Researcher: The target is a peptidoglycan hydrolase-like protein with a peptidoglycan-binding domain, from Bacillaceae, possibly just one domain of it: MILRHGDRGKNVEQLQEDLLTLGENLPNYGADGHFGDETEAAVRSFQSRHNLHVDGVVGPETFGQIERLLAADEELYRVQVGAFSTRENAETIEEQLKNDGYDTYIVKG

The starting nanobody, numbered sequentially along its chain, is: QVQLQESGGGLVQAGGSLRLSCAASGNTYLIYRLGWYRQAPGKEREFVAAIRRNGSTYYADSVKGRFTISRDNAKNTVYLQMNSLKPEDTAVYYCASSYGLYWGQGTQVTVSS

Here is the predicted structure of the unmutated complex.
Amino acid sequence: MILRHGDRGKNVEQLQEDLLTLGENLPNYGADGHFGDETEAAVRSFQSRHNLHVDGVVGPETFGQIERLLAADEELYRVQVGAFSTRENAETIEEQLKNDGYDTYIVKG
Amino acid sequence: QVQLQESGGGLVQAGGSLRLSCAASGNTYLIYRLGWYRQAPGKEREFVAAIRRNGSTYYADSVKGRFTISRDNAKNTVYLQMNSLKPEDTAVYYCASSYGLYWGQGTQVTVSS
Repeated sequence: MILRHGDRGKNVEQLQEDLLTLGENLPNYGADGHFGDETEAAVRSFQSRHNLHVDGVVGPETFGQIERLLAADEELYRVQVGAFSTRENAETIEEQLKNDGYDTYIVKG
Repeated sequence: QVQLQESGGGLVQAGGSLRLSCAASGNTYLIYRLGWYRQAPGKEREFVAAIRRNGSTYYADSVKGRFTISRDNAKNTVYLQMNSLKPEDTAVYYCASSYGLYWGQGTQVTVSS
């Protein structure tokens, strides 16, 4: 799916709501379902902030970054199973847990 | 790496009901939003309904009040309850993650007059 200037509908409205959630600005029209100049500017700002290609067009790369940030921003009850000084040691445990049927991910920090 | 599996399609008379299911598997923590799109023969694929992880919902105007989307987070499954079906609802219904980043194979819904 690609969304760009001139597009309309619920997919555009969802994009606009997601951009507002992620800290972009739509000051005149908000999430109105119309991909106009304001929405394009918000997309370009988002792309620049996240080191994406800045073209004002929302394709799979930009949608993927939006999805990742929204999924990470939601409140979750998390269980941390360990902390390791090397990524390799963390990946070893992650693979074991994934083989046992758990969803996992690694956070550096 | 997300897989989506639809079920529940079929043939139904106008005014009838169907319930579609979409089971998600794989790295399901990457899925913020699941929803339904549909494609009638010779037409573009169109948005039907979506539900966010937090339970908030969106509907296309053409199905609002007739269709209800719901989610079982424990099963990573989304349901589309379709009531008061019309012949114009005839289409292949696709489960999709946000913006069509991941798609299912589709399930046929046929509404006879």

Modeller: All structures and effects here come from computational prediction, and none is confirmed by experiment.

Researcher: What does Tyr58Asn, in the binder's CDR2, do?

Modeller: Predicted affinity decreases. Tyr58 lies against the target's Gln14 and Glu17 and hydrogen-bonds to Glu17. Asparagine offers less surface and reach, which may matter here, but the variant has no reliable placement to inspect. The starting design stays.

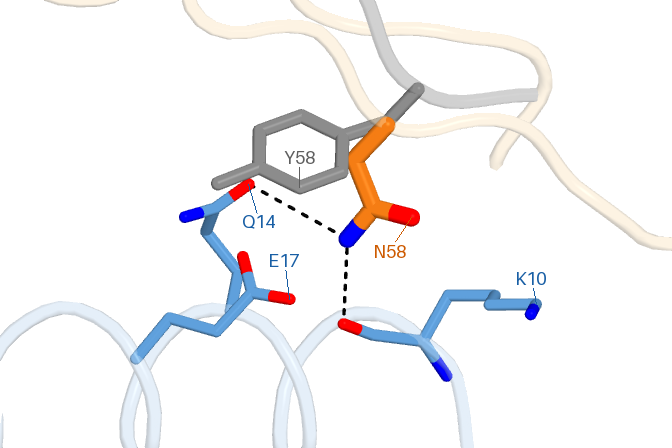
Tyr58Asn near target Lys10, Gln14 and Glu17, with the old side chain gray, the new one orange and target residues blue. Here and below, any dashes link polar atoms that lie close in one sampled model; the text goes by what most predictions agree on, which may be fewer bonds.

Researcher: What about Arg33His in CDR1 with Tyr59Glu in CDR2?

Modeller: Predicted binding is improved, and both mutations carry forward. Arg33 forms a salt bridge with target Asp18. His33 instead rests against Gln14 and hydrogen-bonds to Asp18 and Glu67, engaging two helices. Position 59 only grazes target Lys10, before and after, and several contacts shift elsewhere. Histidine is a plausible cause, though this pair cannot separate the effects.

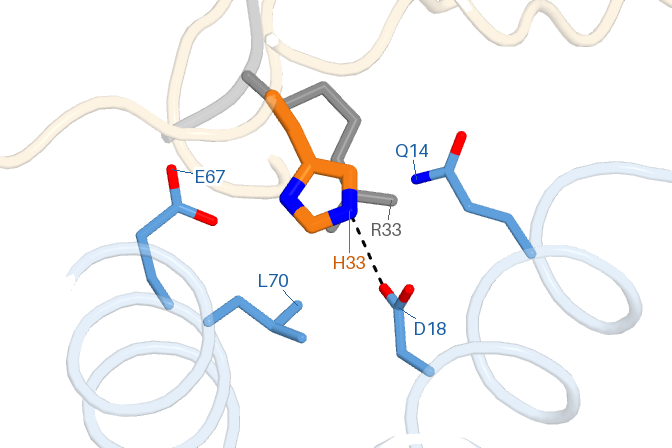
Arg33His with target Gln14, Asp18, Glu67 and Leu70.

Researcher: And Ser98Gly, in CDR3?

Modeller: Computed binding goes up, so Gly98 joins the best design so far. Serine's hydrogen bond to target Glu67 disappears, and glycine merely brushes Phe63 and Glu67. However, the binder's Leu101 gains contact with target Gly64. Removing the side chain may let the loop settle more favorably.

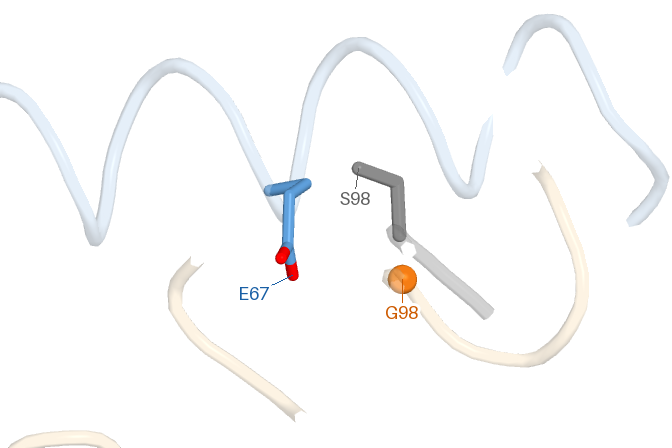
Ser98Gly beside target Glu67.

Researcher: How does His33Thr with Tyr58Arg compare?

Modeller: It is far inferior by the score. The pair removes histidine's links to target Gln14, Asp18 and Glu67, along with the tyrosine ring lying over Glu13, Gln14 and Glu17. Arginine might seem suited to those glutamates, but the binding arrangement becomes uncertain, and neither mutation can be singled out.

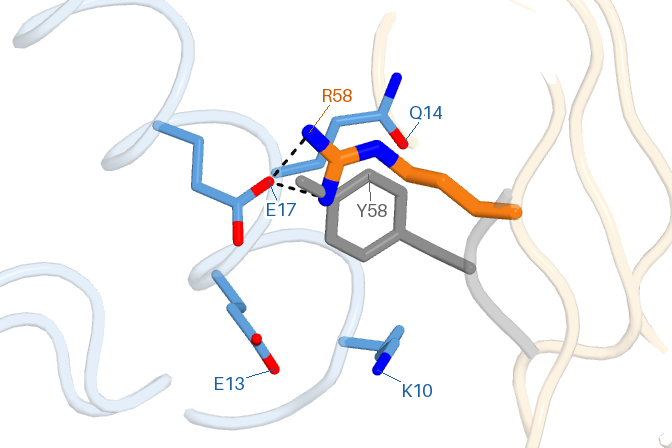
Tyr58Arg with target Lys10, Glu13, Gln14 and Glu17.

Researcher: What happens with Arg52Met in CDR2 and Tyr99Glu in CDR3?

Modeller: Predicted affinity decreases sharply. Arg52 forms salt bridges with target Glu17 and Asp18, while Tyr99 nestles against Gln14, Leu15 and Phe63 and hydrogen-bonds to Asp18. No dependable complex emerges for the variant. Losing a positive charge and adding a negative one probably suits this acidic surface poorly.

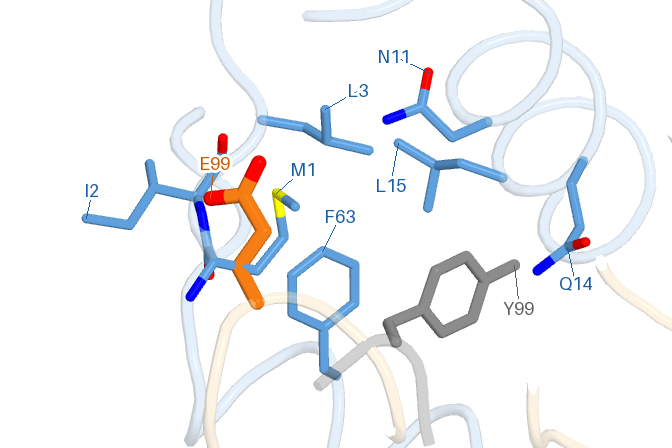
Tyr99Glu laid onto the earlier design's pose, with target residues including Gln14, Leu15 and Phe63.

Researcher: What is the effect of Tyr32Leu, in CDR1?

Modeller: The predicted effect is strongly negative. Tyr32 covers target Leu70 and Ala71 and makes a backbone hydrogen bond to Glu67. Leucine is hydrophobic too, but may not replace the ring's broad face. Its own contacts are unclear, because the variant cannot be placed with confidence.

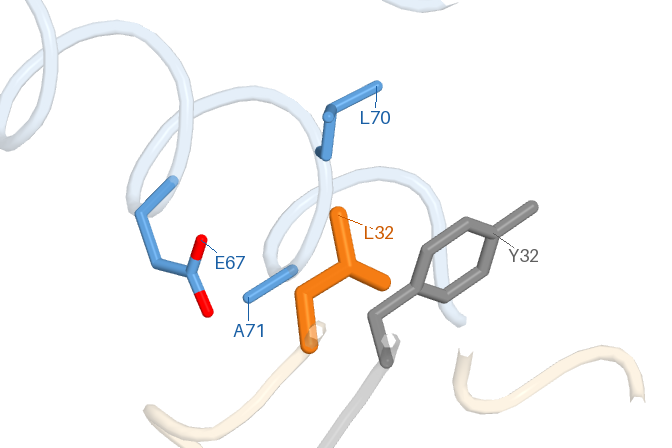
Tyr32Leu with target Glu67, Leu70 and Ala71.

Researcher: And Tyr58Gln?

Modeller: Computed binding goes down substantially. Glutamine keeps contact with target Gln14 but loses Glu13 and Glu17, including the hydrogen bond to Glu17. The binder's Leu101 also leaves target Gly64. A side chain able to donate hydrogen bonds apparently still needs suitable geometry to reach its partner.

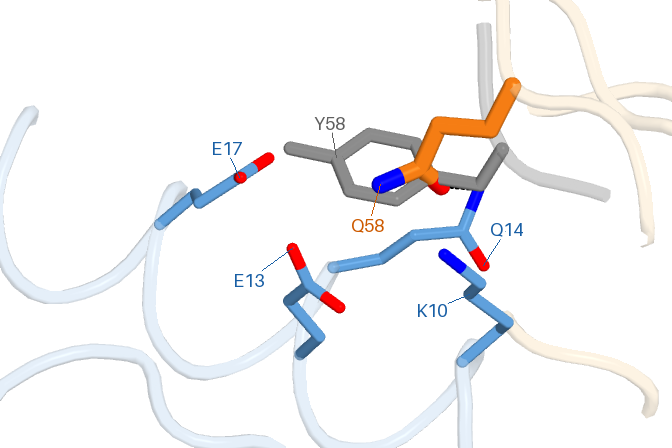
Tyr58Gln with target Lys10, Glu13, Gln14 and Glu17.

Researcher: What does Tyr32Ile do?

Modeller: Predicted binding is greatly reduced, and the binder's position is again unresolved. Neither isoleucine nor leucine substitutes for the ring over target Leu70 and Ala71, which suggests that shape matters here beyond hydrophobicity.

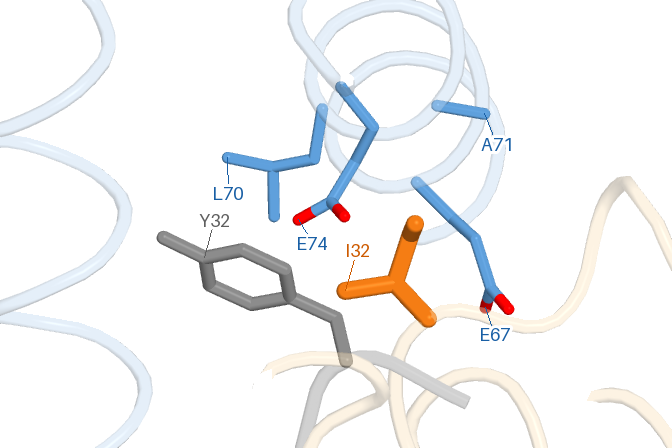
Tyr32Ile with target Glu67, Leu70, Ala71 and Glu74.

Researcher: How about Gly98Asp with Tyr99Phe, both in CDR3?

Modeller: Predicted affinity decreases steeply, with no trustworthy structure to examine. Aspartate would put negative charge near target Glu67, where glycine takes almost no room. Phenylalanine keeps the ring but lacks the hydroxyl suited to bonding with Asp18. Either mutation, or both, could be responsible.

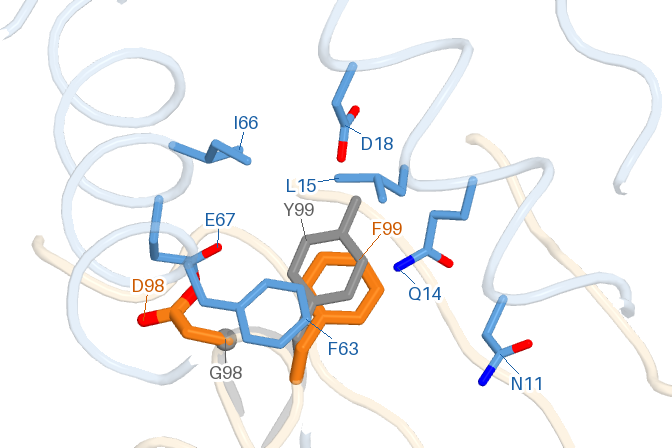
Tyr99Phe and Gly98Asp laid onto the earlier design's pose, with target residues including Gln14, Asp18, Phe63 and Glu67.

Researcher: And Glu59Tyr with Gly98Phe?

Modeller: That design is much inferior by the score. Glu59 only skims target Lys10, and Gly98 only skims Phe63 and Glu67. A large ring at 98 could crowd the interface or disturb the loop, but with two mutations and an uncertain placement, that remains an inference.

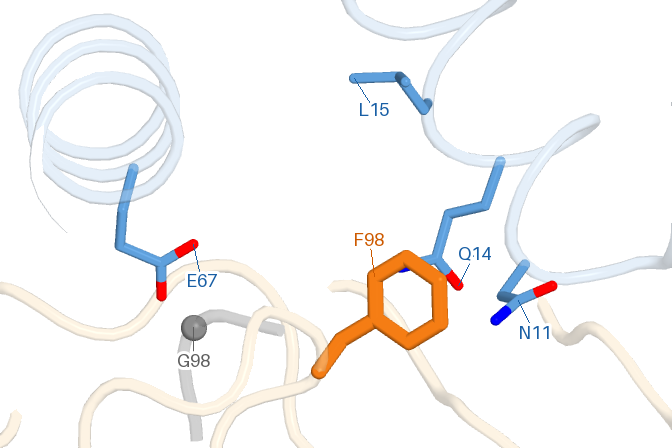
Gly98Phe laid onto the earlier design's pose, with target Asn11, Gln14, Leu15 and Glu67.

Researcher: What about Tyr99Arg alone?

Modeller: Computed binding goes down a long way, and the model finds no convincing arrangement. Arginine could in principle pair with target Asp18, but tyrosine also fits against Leu15 and Phe63 and hydrogen-bonds to the backbone of Gln14 and Leu15. This partly hydrophobic site seems to prefer a polar-tipped ring to a charge.

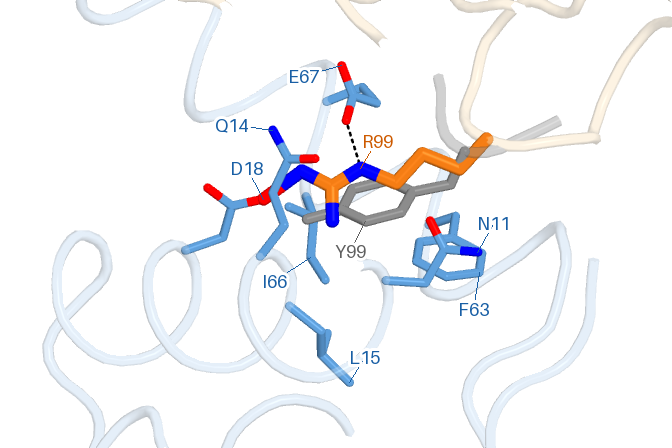
Tyr99Arg with target residues including Gln14, Leu15, Asp18 and Phe63.

Researcher: What comes of Tyr29Ser in CDR1 together with Tyr58Asn?

Modeller: Predicted affinity increases, and this becomes the best design so far. Tyr29 contacts and hydrogen-bonds to target Asp103, whereas Ser29 just brushes Ala71. Asn58 gives up Glu13 but keeps the Gln14 contact and the Glu17 hydrogen bond that glutamine loses. The contacts do not explain the gain. Tyr58Asn alone is unfavorable in the starting design, so its effect may depend on Ser29 or the other mutations now present.

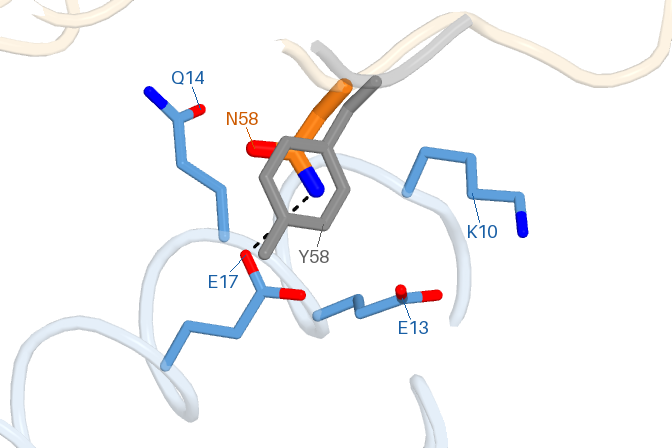
Tyr58Asn with target Lys10, Glu13, Gln14 and Glu17.

Researcher: And His33Thr by itself?

Modeller: Predicted binding is markedly reduced. Threonine retains hydrogen bonding to target Glu67 but loses Asp18 and Gln14. The starting arginine reaches Asp18 without bonding to Glu67, so histidine's advantage may be that it spans both acids.

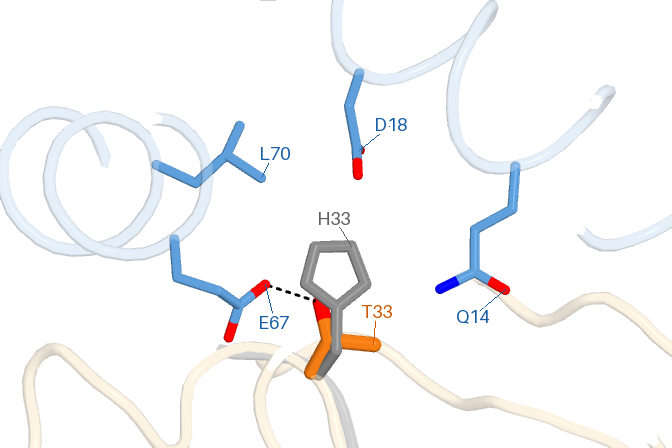
His33Thr with target Gln14, Asp18, Glu67 and Leu70.

Researcher: How does Arg52Gly fare?

Modeller: Its predicted effect is negative, and large. Glycine makes no lasting target contact, so the salt bridges to Glu17 and Asp18 vanish, as does the hydrogen bond to Gln14's backbone. The binder's Asn58 trades target Gln14 for Lys10, and its Tyr32 and Arg53 lose Ala71. Arg52's long, positive side chain appears to help hold the whole interface in position.

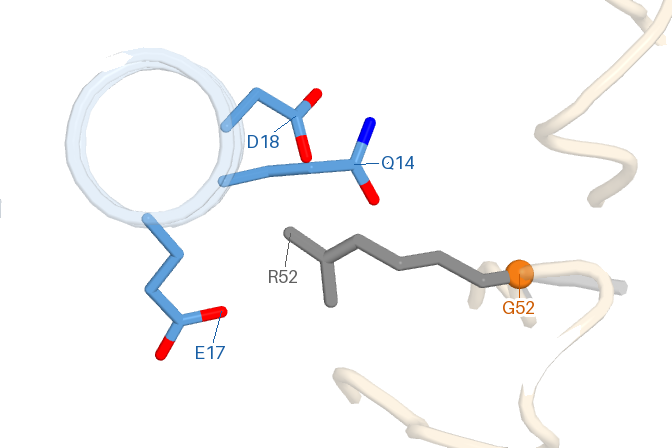
Arg52Gly with target Gln14, Glu17 and Asp18.

Researcher: What about Ser29Thr with Tyr99Leu?

Modeller: Computed binding goes down. Thr29 picks up contact with target Arg68. Leu99 still meets Gln14 and Phe63, but loses Leu15 and the hydrogen bonds to Asp18 and Gln14's backbone. Leucine plausibly does only the packing part of tyrosine's job, though the threonine's share of the outcome is unknown.

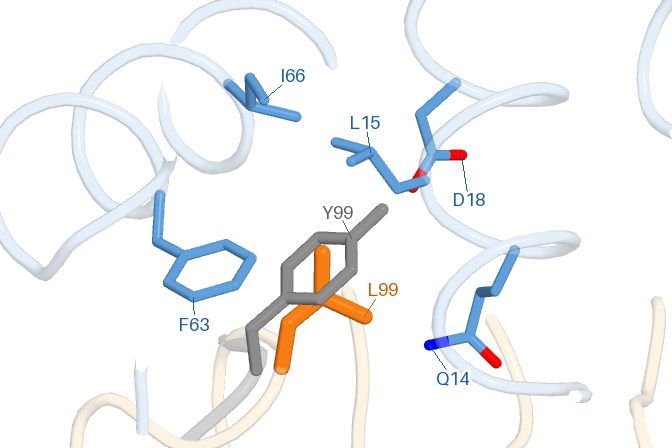
Tyr99Leu with target Gln14, Leu15, Asp18, Phe63 and Ile66.

Researcher: What does Leu101Phe do, in CDR3?

Modeller: Predicted affinity decreases considerably. Leucine sits against target Pro60, Phe63 and Gly64. Phenylalanine keeps Pro60 and Phe63, loses Gly64 and reaches Met1, Val58 and Gly59. Meanwhile the binder's His33, Tyr37 and Phe47 lose their packing against target Gln14, Met1 and Asn11, respectively. The larger ring seems to gain local contact by displacing the binder elsewhere.

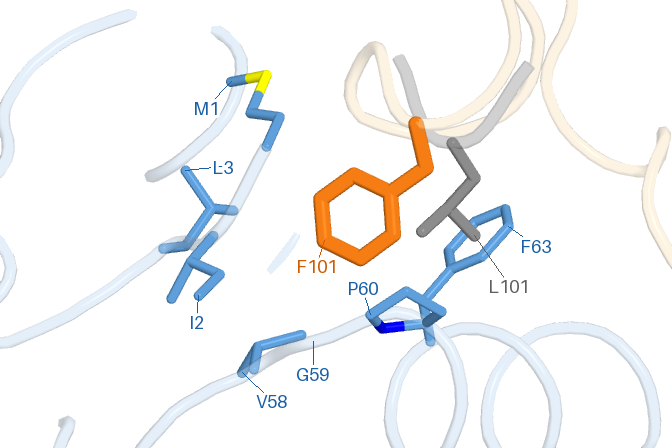
Leu101Phe, with the old binder laid onto the new pose, near target residues including Met1, Val58, Pro60 and Phe63.

Researcher: And Leu101Asp?

Modeller: Predicted binding is heavily reduced. Aspartate makes no persistent contact with the target, and the binder's Tyr99 loses target Leu15. A short, charged side chain is probably a poor match for the nonpolar patch around Pro60 and Phe63.

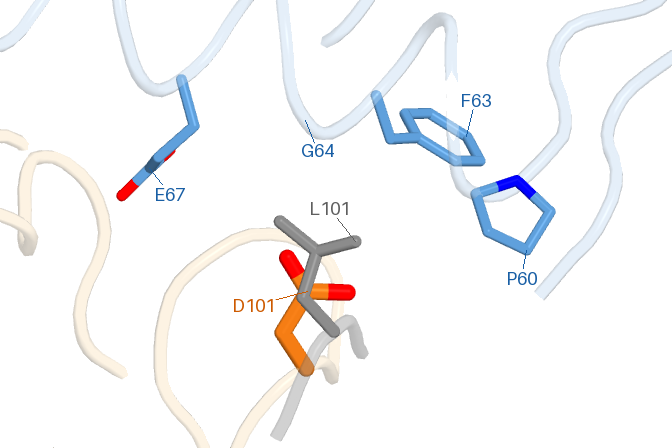
Leu101Asp with target Pro60, Phe63, Gly64 and Glu67.

Researcher: How does Leu30Ile in CDR1 with Gly98Leu turn out?

Modeller: It is far inferior by the score. Position 30 stays in marginal contact with target Glu67 and Ala71. Leu98 now presses against Gln14, while the binder's His33 loses its contact there, and its Phe47 and Arg53 lose target Asn11 and Ala71. Crowding at 98 would fit the other results at that position, although this pair does not isolate it.

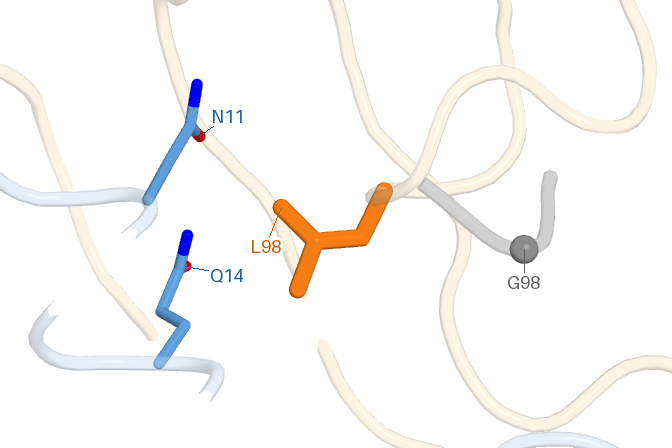
Gly98Leu, with the old binder laid onto the new pose, near target Asn11 and Gln14.

Researcher: What about Arg52Leu with Tyr99Glu?

Modeller: The predicted effect is strongly negative, and the complex is too uncertain to read. Leucine cannot supply arginine's salt bridges to target Glu17 and Asp18. Glutamate would replace the ring beside Leu15 and Phe63 with a charge likely to repel Asp18. Both mutations may contribute.

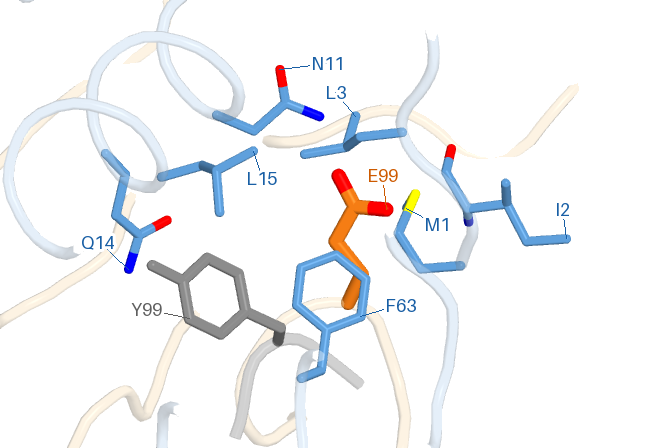
Tyr99Glu laid onto the earlier design's pose, with target residues including Gln14, Leu15 and Phe63.

Researcher: Which design is best overall?

Modeller: The one carrying Tyr29Ser, Arg33His, Tyr58Asn, Tyr59Glu and Ser98Gly. Its predicted binding is greatly improved over the start, with moderate confidence in the modelled interface. Its sequence is: QVQLQESGGGLVQAGGSLRLSCAASGNTSLIYHLGWYRQAPGKEREFVAAIRRNGSTNEADSVKGRFTISRDNAKNTVYLQMNSLKPEDTAVYYCASGYGLYWGQGTQVTVSS

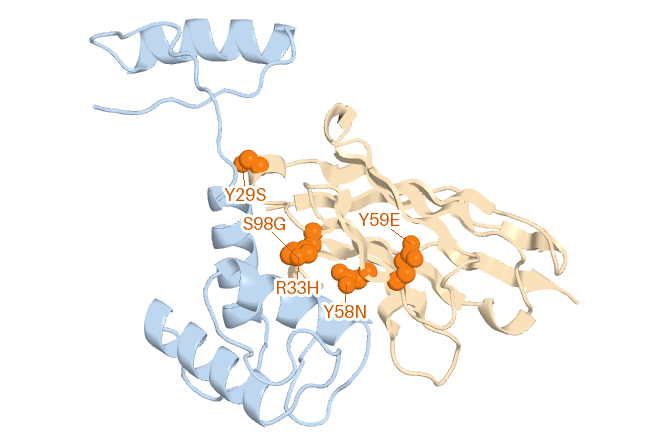
The final complex, with the target pale blue, the binder pale orange and side chains that differ from the start as orange spheres.

Researcher: So what does this target want from a binder?

Modeller: The predictions favor hydrogen-bond donors and positive charge facing its acidic helices, with well-fitted hydrophobic groups alongside. On the binder, that means arginine at 52 for target Glu17 and Asp18, and histidine at 33 to span Asp18 and Glu67. They favor tyrosine at 99, combining packing against Leu15 and Phe63 with hydrogen bonding, tyrosine at 32 over Leu70 and Ala71, and leucine at 101 against Pro60, Phe63 and Gly64.

Position 98 does best as glycine. Position 58 seems to need a hydrogen bond to target Glu17, with asparagine favored only in combination with other mutations. The binder's Tyr37, Phe47, Arg53 and Asp61 add modelled contacts but are untested.

The predictions argue against charge at 99, an acid or a larger ring at 101, aliphatic replacements at 32, losing the arginine at 52 and, probably, bulk at 98.